# Antibody substitutions against a Streptomyces helicase-associated domain

The target, from a Streptomyces helicase-associated domain-containing protein: MQVCRRWETHLATARQFHAREGHLQPSRKHIEIVNGEEIKLGTFLDNTRRRATKLSAERRDALNTLDMHW

The starting antibody Fv: VH: EVQLVESGGGVVQPGGSLRLSCAASGFPISSNPMHWVRQAPGKGLEWVSVISAREGRTYYADSVKGRFSISRDDSKNSLYLQMNSLRTEDTALYYCAKQIVEFDPETLRVYNYMDVWGQGTTVTVSS VL: QSVLTQPPSASGTPGQRVTISCSGSSSNIGRNGVNWYQQLPGTAPKLLIYSNNYRASGVPDRFSGSKSGTSASLAISGLQSEDEADYYCAAKDSGNKWVFGGGTKLTVL

Predicted starting complex, target first:
């Protein structure tokens, strides 16, 4: 299933940052390297906050497990 | 070859201080979170502290918070544990350990574990 | 004081299957992967299992792990005398703290 391939990549990126730094509050312009690719994690988290009302409970719970700051 | 070598253990009285060192080779010490884990004689493993990779954020077990301070010196590729107000229950073999954070592109899983350990340095707190 | 609960000992005879349990909570095992470490006498711990059920490099396939809810299990099939060691479960807990089980001393009879 193709569902959420982009979401799953961003979630894995957030997990990597959290595992390395112990929190999920990168700077707004933070770029995380995942599998050699530059991922705009700060932008992703900002966009996700902006669209929080449309986020499924499942996805919200996944980010809350990573100590997401809303 | 990744190696970790601890030093600085010794015998101190309660209330005293010690500074442990861990020399890292085979990787830049700032590239991975680094841990101290201790083991009292005849007892199990007890996590003590971690310093995060890039940002150098520090986290502590409740039993040592306020008394112990983890730090690193990137230019010397070394990790430190400053131990103050030592108590007899701090008596243990102290290991440093490297945490690997590894992304698996096939499963999109990020793995967290301590992959390389030193051999430890002994701290004895007794009168 | 271990946050994760393991039986203090386990035993088996060569060739048997032994399991070692690890019980935690929603703040550790319930939300994070479980690692298992082997400690042979006089040595540093060695990783056996990471992320609940993946074997570290060089670990025989007779070692396996599983997780259900807030509990995890390490299984050793085809028990051998060299498996006599202490075994620890571990997980990340809330606040970027880490926790170990109290350890299980495995005796091969």
């Amino acid at each position: 299933m193709q569902v959420c391939r982009r979401w799953e990549t961003h979630l894995a990126t957030a997990r990597q940052f959290h595992a390395r730094e112990g929190h999920l509050q990168p700077s707004r312009k933070h770029i995380e390297i995942v599998n050699g690719e530059e991922i705009k994690l700060g932008t992703f988290l900002d966009n996700t906050r902006r669209r929080a009302t449309k986020l499924s409970a499942e996805r919200r719970d996944a980010l809350n497990t990573l100590d997401m700051h809303w | 070859e990744v190696q970790l070598v601890e030093s600085g253990g010794g015998v101190v009285q309660p209330g005293g201080s010690l500074r442990l060192s861990c020399a890292a080779s085979g990787f830049p010490i700032s590239s991975n979170p680094m841990h101290w884990v201790r083991q009292a004689p005849g007892k199990g493993l007890e996590w003590v502290s971690v310093i995060s990779a890039r940002e150098g954020r520090t986290y502590y077990a409740d039993s040592v918070k306020g008394r112990f301070s983890i730090s690193r010196d990137d230019s010397k590729n070394s990790l430190y544990l400053q131990m103050n107000s030592l108590r007899t229950e701090d008596t243990a073999l102290y290991y440093c350990a490297k945490q690997i954070v590894e992304f698996d592109p096939e499963t999109l899983r990020v793995y967290n574990y301590m992959d390389v350990w030193g051999q430890g340095t002994t701290v004895t707190v007794s009168s | 004081q271990s946050v994760l609960t393991q039986p203090p000992s386990a035993s088996g005879t060569p060739g048997q299957r032994v399991t070692i349990s690890c019980s935690g909570s929603s703040s550790n095992i319930g939300r994070n992967g479980v690692n298992w470490y082997q400690q042979l006498p006089g040595t540093a711990p060695k990783l056996l299992i990471y992320s609940n059920n993946y074997r570290a490099s060089g670990v025989p396939d007779r070692f396996s792990g599983s997780k259900s809810g807030t509990s995890a299990s390490l299984a050793i099939s085809g028990l051998q005398s060299e498996d006599e060691a202490d075994y620890y479960c571990a997980a990340k807990d809330s606040g970027n703290k880490w926790v170990f089980g109290g350890g299980t001393k495995l005796t091969v009879l």

The site comprises a helical face of the target from E8 to E21, loop residues G22 and H23, and nearby V34, N35 and T65. Each antibody chain is numbered sequentially. All structures and binding effects here are computed, not measured. Each candidate is built from and compared with the parent, the best design so far.

## Candidate 1

Problem: Heavy-chain R54 lies against target E21, near the like-charged R20, and heavy-chain F103 packs on target A12 and V34. Does R54Y/F103Y weaken or strengthen the predicted grip?

Solution: It weakens the predicted grip. Y54 rests on R20 and Y103 adds contact with Q16, but heavy-chain E55 and light-chain R31 lose hydrogen bonds to target E21 and T65, respectively. The tyrosines may unsettle the surrounding fit.

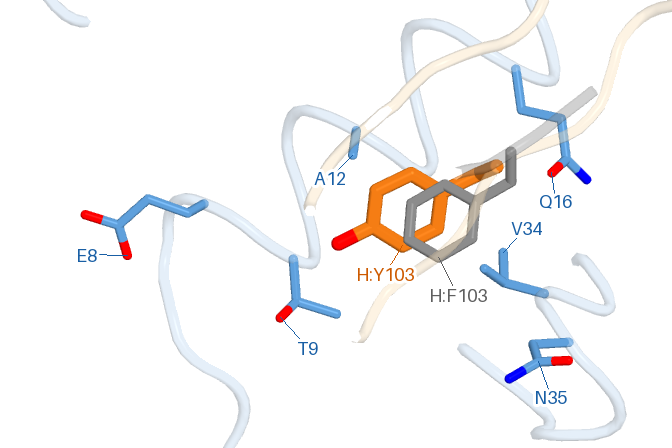
Heavy-chain F103Y near target A12, Q16 and V34, with the old side chain gray, the new one orange and target residues blue. The close-ups each come from a single predicted structure, whose polar contacts are dashed; the text goes by what most predictions agree on, which may be fewer bonds.

## Candidate 2

Problem: Heavy-chain Y59 hydrogen-bonds to the backbone of target E21 and G22, heavy-chain L108 touches target E8, and light-chain N96 touches G22. Evaluate heavy-chain Y59R/L108A with light-chain N96K: a better, worse or equivalent predicted binder?

Solution: A far worse predicted binder, with no reliable placement on the target. Two long, positive side chains may crowd G22, though no substitution can be singled out.

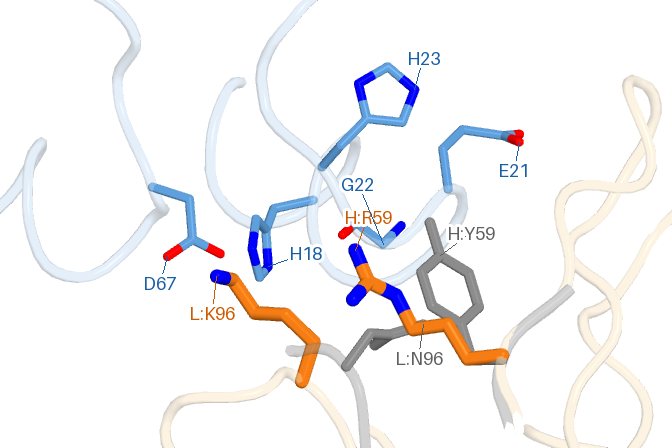
Light-chain N96K and heavy-chain Y59R, laid onto the parent's pose near target E21, G22 and H23.

## Candidate 3

Problem: Light-chain K92 hydrogen-bonds to target H18. How does K92R alter the modelled interaction?

Solution: The modelled interaction is enhanced. R92 bonds to both the side chain and backbone of H18 and packs on H18 and A19. Arginine's broad, flat tip offers more hydrogen-bond donors than lysine's, which likely explains the gain. This becomes the parent.

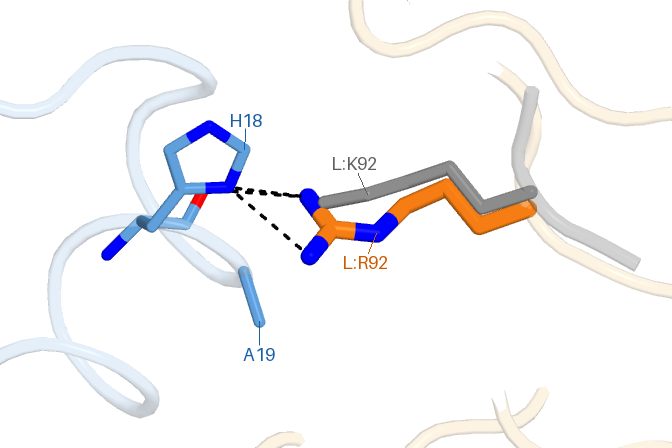
Light-chain K92R beside target H18 and A19.

## Candidate 4

Problem: Light-chain N96 sits against target G22. If only gains in predicted binding are worth keeping, does N96L qualify?

Solution: It doesn't; predicted binding falls sharply. Leucine touches everything from A19 to G22, but heavy-chain A53 and Y59 lose hydrogen bonds to the backbone of target R20 and E21. Nonpolar bulk probably displaces this turn, so more contact need not mean a better fit.

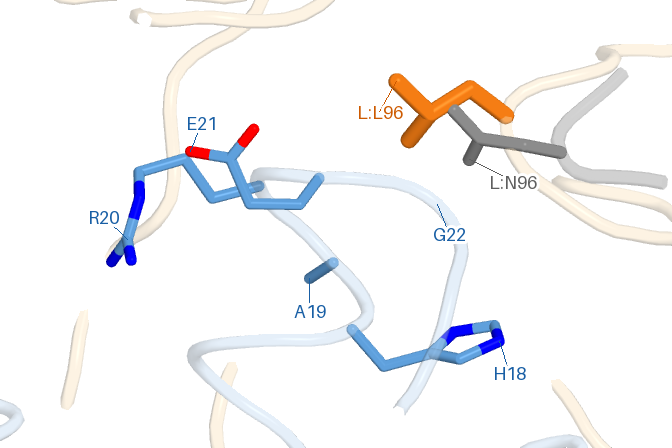
Light-chain N96L beside target A19, R20, E21 and G22.

## Candidate 5

Problem: Heavy-chain S52 packs on and hydrogen-bonds to target E21. Does S52R weaken the predicted interaction?

Solution: Yes, the predicted interaction is much weaker, and the complex has no dependable pose. Arginine complements glutamate's charge, but this spot probably has room only for a small hydrogen-bond donor.

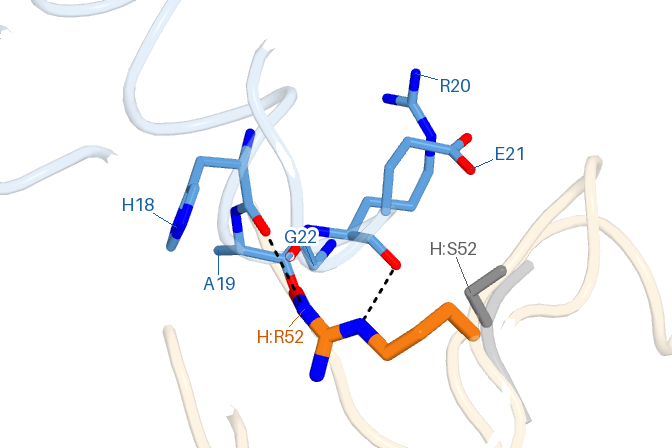
Heavy-chain S52R near target R20, E21 and G22.

## Candidate 6

Problem: Heavy-chain Y59 covers target G22 and hydrogen-bonds to the E21 backbone. What consequence does Y59N have for computed binding?

Solution: Computed binding becomes far weaker. N59 makes no lasting contact, and light-chain R92 loses its bond to the target H18 backbone. Asparagine seems too short to replace tyrosine's ring and hydroxyl.

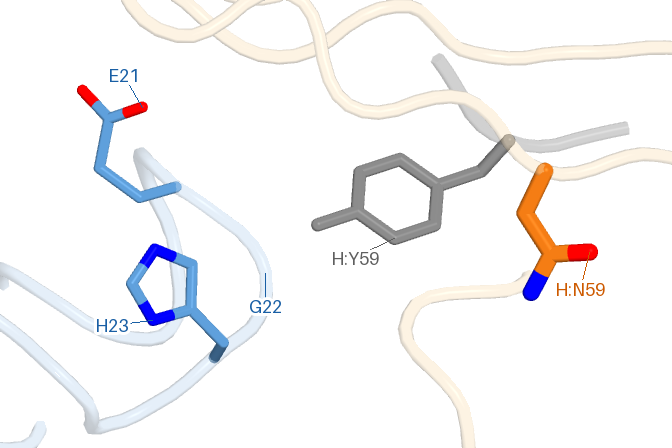
Heavy-chain Y59N near target E21, G22 and H23.

## Candidate 7

Problem: Heavy-chain R54 lies near target R20 and has a backbone hydrogen bond with E21, while heavy-chain E106 has no steady contact. Does R54E/E106D loosen or tighten the predicted grip?

Solution: Neither; the predicted grip is essentially unchanged, and the parent stays. E54 forms a salt bridge with R20 but sits near the negative E21, and heavy-chain A53 loses its backbone bond to R20. These effects may cancel. D106 stays clear of the target.

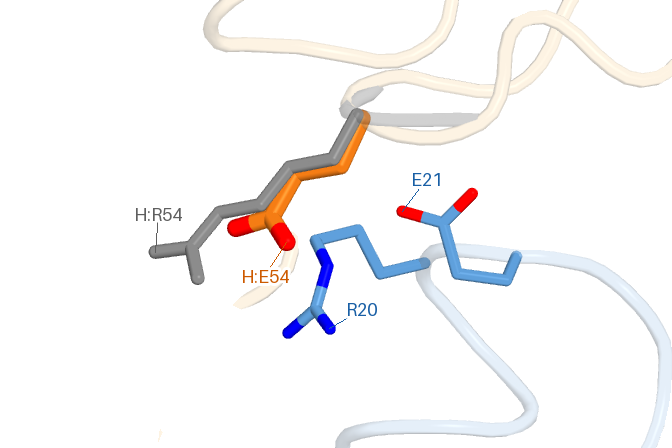
Heavy-chain R54E beside target R20 and E21.

## Candidate 8

Problem: Heavy-chain S52 and R57 pack on and hydrogen-bond to target E21 and H23, respectively. Is S52R/R57H a better, worse or equivalent predicted binder?

Solution: A much worse predicted binder, with no trustworthy pose. S52R alone has the same effect, so this reveals little about histidine at 57.

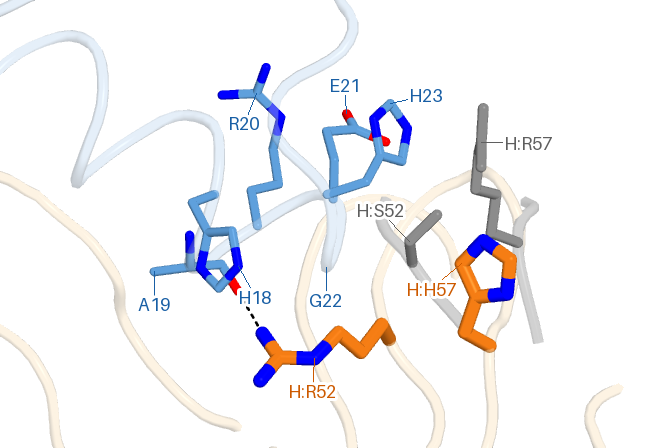
Heavy-chain S52R/R57H near target E21, G22 and H23.

## Candidate 9

Problem: Heavy-chain A53 packs on target R20 and bonds to its backbone, R57 hydrogen-bonds to target H23, and N112 grazes target A19. How does A53Q/R57N/N112Y alter the modelled interaction?

Solution: The modelled interaction is diminished. Q53 keeps alanine's contacts and Y112 packs on A19, but N57 only brushes E21 and H23. Losing arginine's reach to H23 is a plausible cause, though it is not isolated.

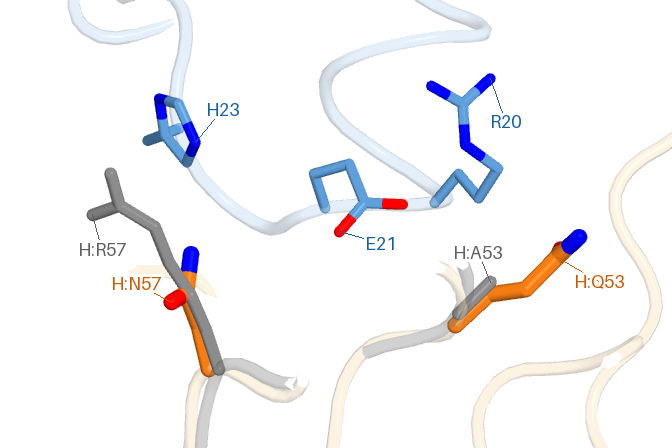
Heavy-chain A53Q/R57N near target R20, E21 and H23.

## Candidate 10

Problem: Heavy-chain R54 holds a positive charge near target R20, and heavy-chain V101 packs on target Q16, A19 and R20. Does R54V/V101I qualify as a gain in predicted binding?

Solution: It qualifies; predicted binding goes up, making this the parent. V54 packs on R20 and keeps the backbone bond to E21, while I101 rests on A19 and R20. Heavy-chain Y59 gains packing on E21, though A53 loses its bond to R20. Compact nonpolar groups may suit R20's hydrocarbon stem, but the credit belongs to the pair.

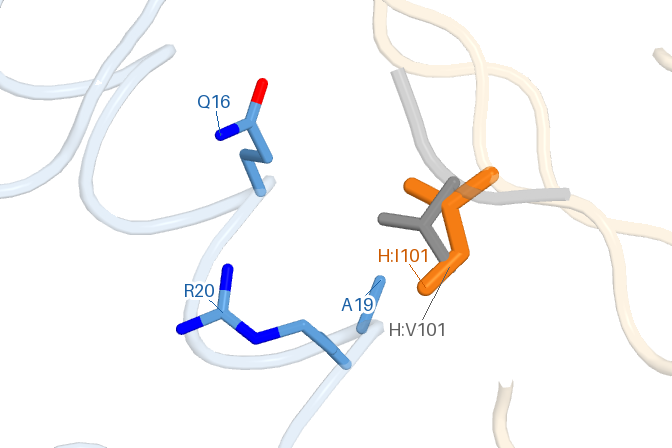
Heavy-chain V101I beside target Q16, A19 and R20.

## Candidate 11

Problem: Heavy-chain V54 packs on target R20, and heavy-chain F103 on target A12, V34 and N35. Does V54M/F103D weaken the predicted interaction?

Solution: Yes, the predicted interaction weakens greatly. M54 retains valine's contacts, but D103 trades the ring's partners for Q16 alone. A charged carboxylate probably suits the nonpolar A12 and V34 poorly, although methionine may share the blame.

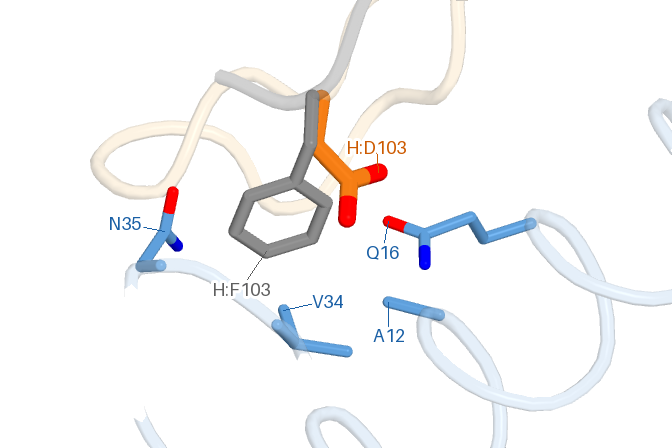
Heavy-chain F103D near target A12, Q16, V34 and N35.

## Candidate 12

Problem: Heavy-chain N32 has no steady contact, and heavy-chain I101 packs on target A19 and R20. What does N32D/I101L do to computed binding?

Solution: Computed binding becomes weaker. L101 touches the same residues and D32 stays off the target, so the contacts do not explain the loss.

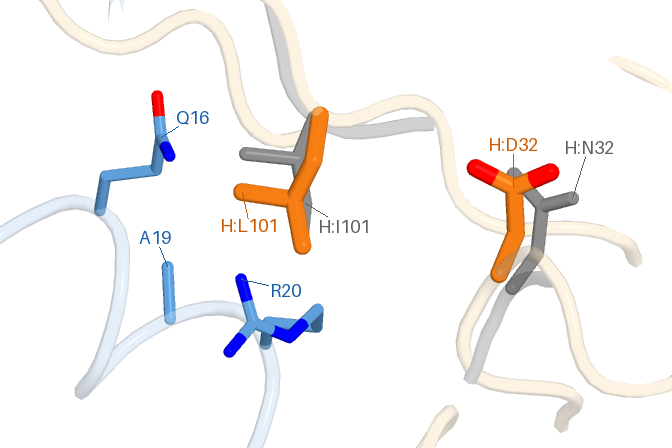
Heavy-chain N32D/I101L with target Q16, A19 and R20.

## Candidate 13

Problem: Heavy-chain S52 hydrogen-bonds to target E21, heavy-chain V54 packs on target R20, and light-chain R92 bonds to target H18. Does heavy-chain S52D/V54S with light-chain R92Y weaken or strengthen the predicted grip?

Solution: It weakens the predicted grip severely, leaving the pose uncertain. Aspartate may repel E21, and tyrosine cannot reproduce arginine's set of donors, but their effects cannot be separated.

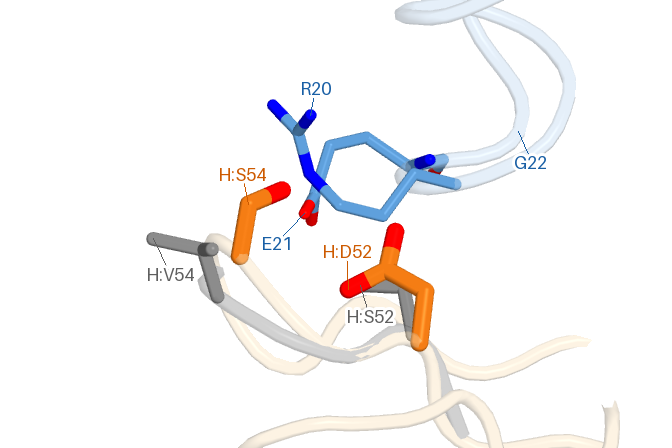
Heavy-chain S52D/V54S, laid onto the parent's pose near target R20, E21 and G22.

## Candidate 14

Problem: Heavy-chain E106 makes no lasting contact with the target. Is E106D a better, worse or equivalent predicted binder?

Solution: Predicted to be about equivalent, so the parent stays. D106 is also out of contact, and shortening a side chain there while keeping its charge probably matters little.

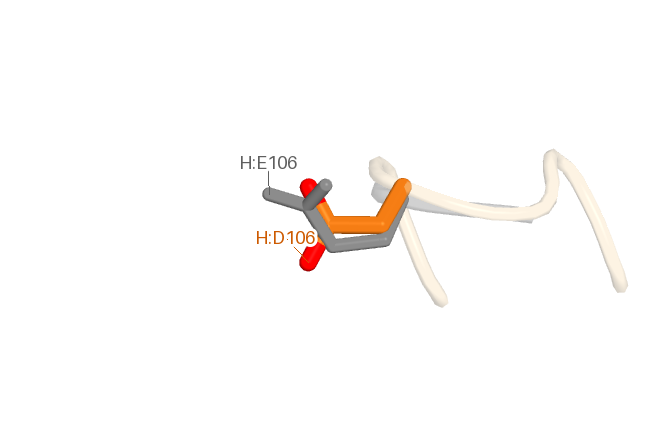
Heavy-chain E106D, with no target residue close enough to draw.

## Candidate 15

Problem: Heavy-chain A53 packs on target R20, Q99 hydrogen-bonds to the target A19 backbone, and F103 touches target A12, V34 and N35. How does A53R/Q99L/F103V alter the modelled interaction?

Solution: The modelled interaction is greatly diminished. R53 brings a like charge to R20, L99 cannot make glutamine's hydrogen bond, and heavy-chain V54 and E55 lose packing. V103 touches Q16 and V34 and gains a backbone hydrogen bond with N35. The repulsion and the missing A19 bond are the likelier causes.

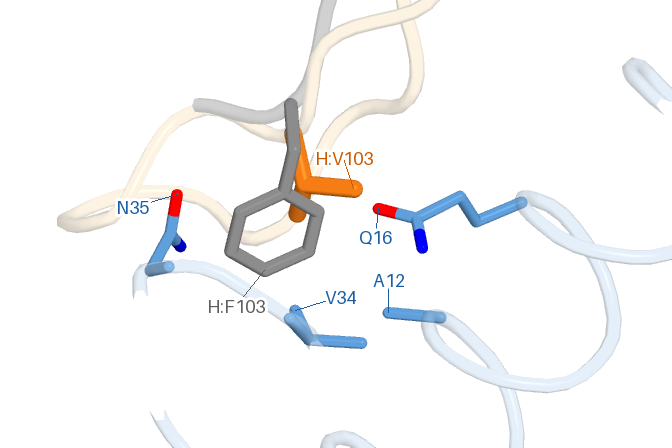
Heavy-chain F103V near target A12, Q16, V34 and N35.

## Candidate 16

Problem: Heavy-chain F103 packs on target A12, V34 and N35, Y111 has no steady contact, and N112 just brushes target A19. Does F103V/Y111R/N112I qualify as a gain in predicted binding?

Solution: It qualifies; predicted binding rises, and this becomes the parent. V103 again meets Q16, V34 and N35, I112 packs on A19, and R111 stays out of contact. Heavy-chain A53 regains its bond to R20 and I101 reaches Q16, though a few other packing contacts go. Branched nonpolar side chains may seat CDR-H3 better on the helix, but no single substitution can take the credit.

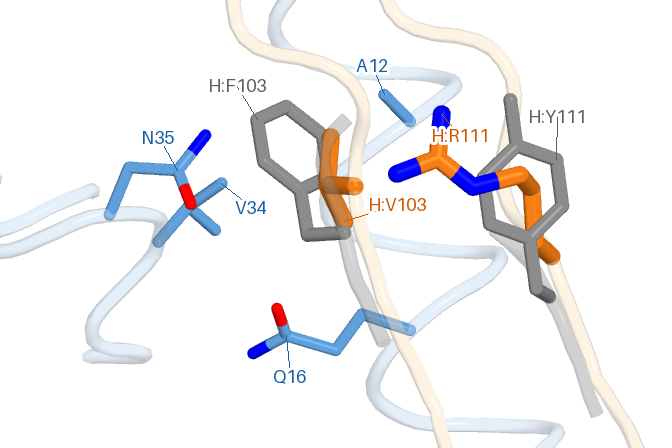
Heavy-chain F103V/Y111R with target A12, Q16, V34 and N35.

## Candidate 17

Problem: Heavy-chain S52 hydrogen-bonds to target E21, heavy-chain I101 packs on target Q16, A19 and R20, and light-chain R31 touches target T65. Does heavy-chain S52D/I101T with light-chain R31Q weaken the predicted interaction?

Solution: Yes, the predicted interaction is far weaker, and no reliable pose emerges. Aspartate beside E21 is again a suspect, though the smaller, polar T101 or the loss of R31 could contribute.

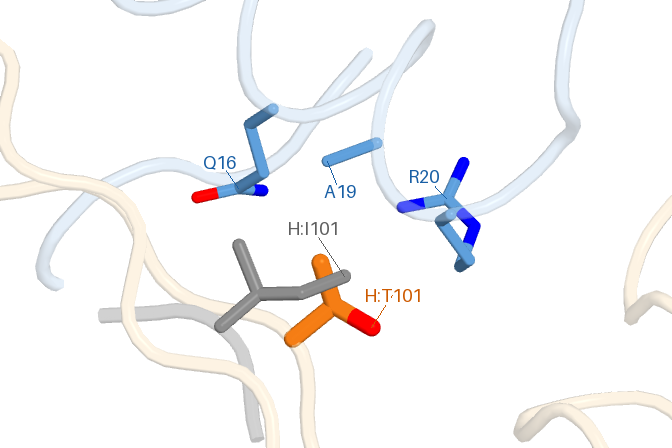
Heavy-chain I101T near target Q16, A19 and R20.

## What the target wants from a binder

The best design is candidate 16, which carries light-chain K92R and heavy-chain R54V/V101I/F103V/Y111R/N112I. Its interface is confidently modelled, and it is predicted to bind far better than the starting antibody.

Its sequence: VH: EVQLVESGGGVVQPGGSLRLSCAASGFPISSNPMHWVRQAPGKGLEWVSVISAVEGRTYYADSVKGRFSISRDDSKNSLYLQMNSLRTEDTALYYCAKQIIEVDPETLRVRIYMDVWGQGTTVTVSS VL: QSVLTQPPSASGTPGQRVTISCSGSSSNIGRNGVNWYQQLPGTAPKLLIYSNNYRASGVPDRFSGSKSGTSASLAISGLQSEDEADYYCAARDSGNKWVFGGGTKLTVL

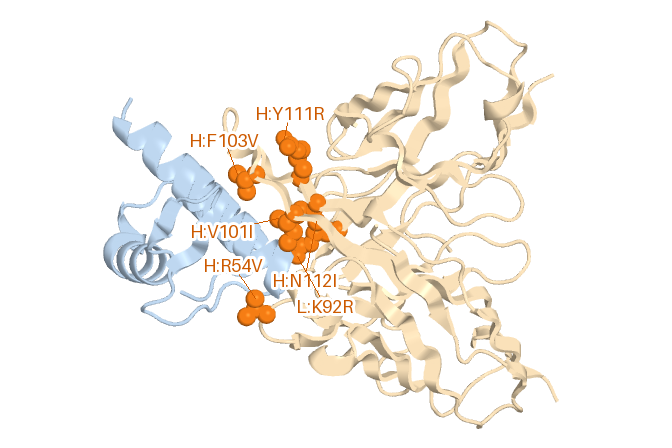
The final complex, with the target pale blue, the antibody pale orange and side chains that differ from the start as orange spheres.

Around target H18 to H23, the predictions favor well-placed hydrogen bonds: a small serine at heavy-chain 52 for E21, tyrosine at heavy-chain 59 for the E21 and G22 backbone, and arginine at light-chain 92 for H18. Asparagine at light-chain 96 fits beside G22. Heavy-chain E55 and R57 at H23, and Q99 at the A19 backbone, also look worth keeping, though none is tested alone.

Along Q16, A19, R20 and V34, the predictions favor branched nonpolar side chains: valine at heavy-chain 54 and 103, and isoleucine at 101 and 112. The evidence for these comes from combined substitutions.

The predictions disfavor arginine at heavy-chain 52, a short asparagine at 59 and leucine at light-chain 96. Less directly, they warn against aspartate at heavy-chain 52 or 103, arginine at 53, and added contacts that cost existing hydrogen bonds around the turn at G22.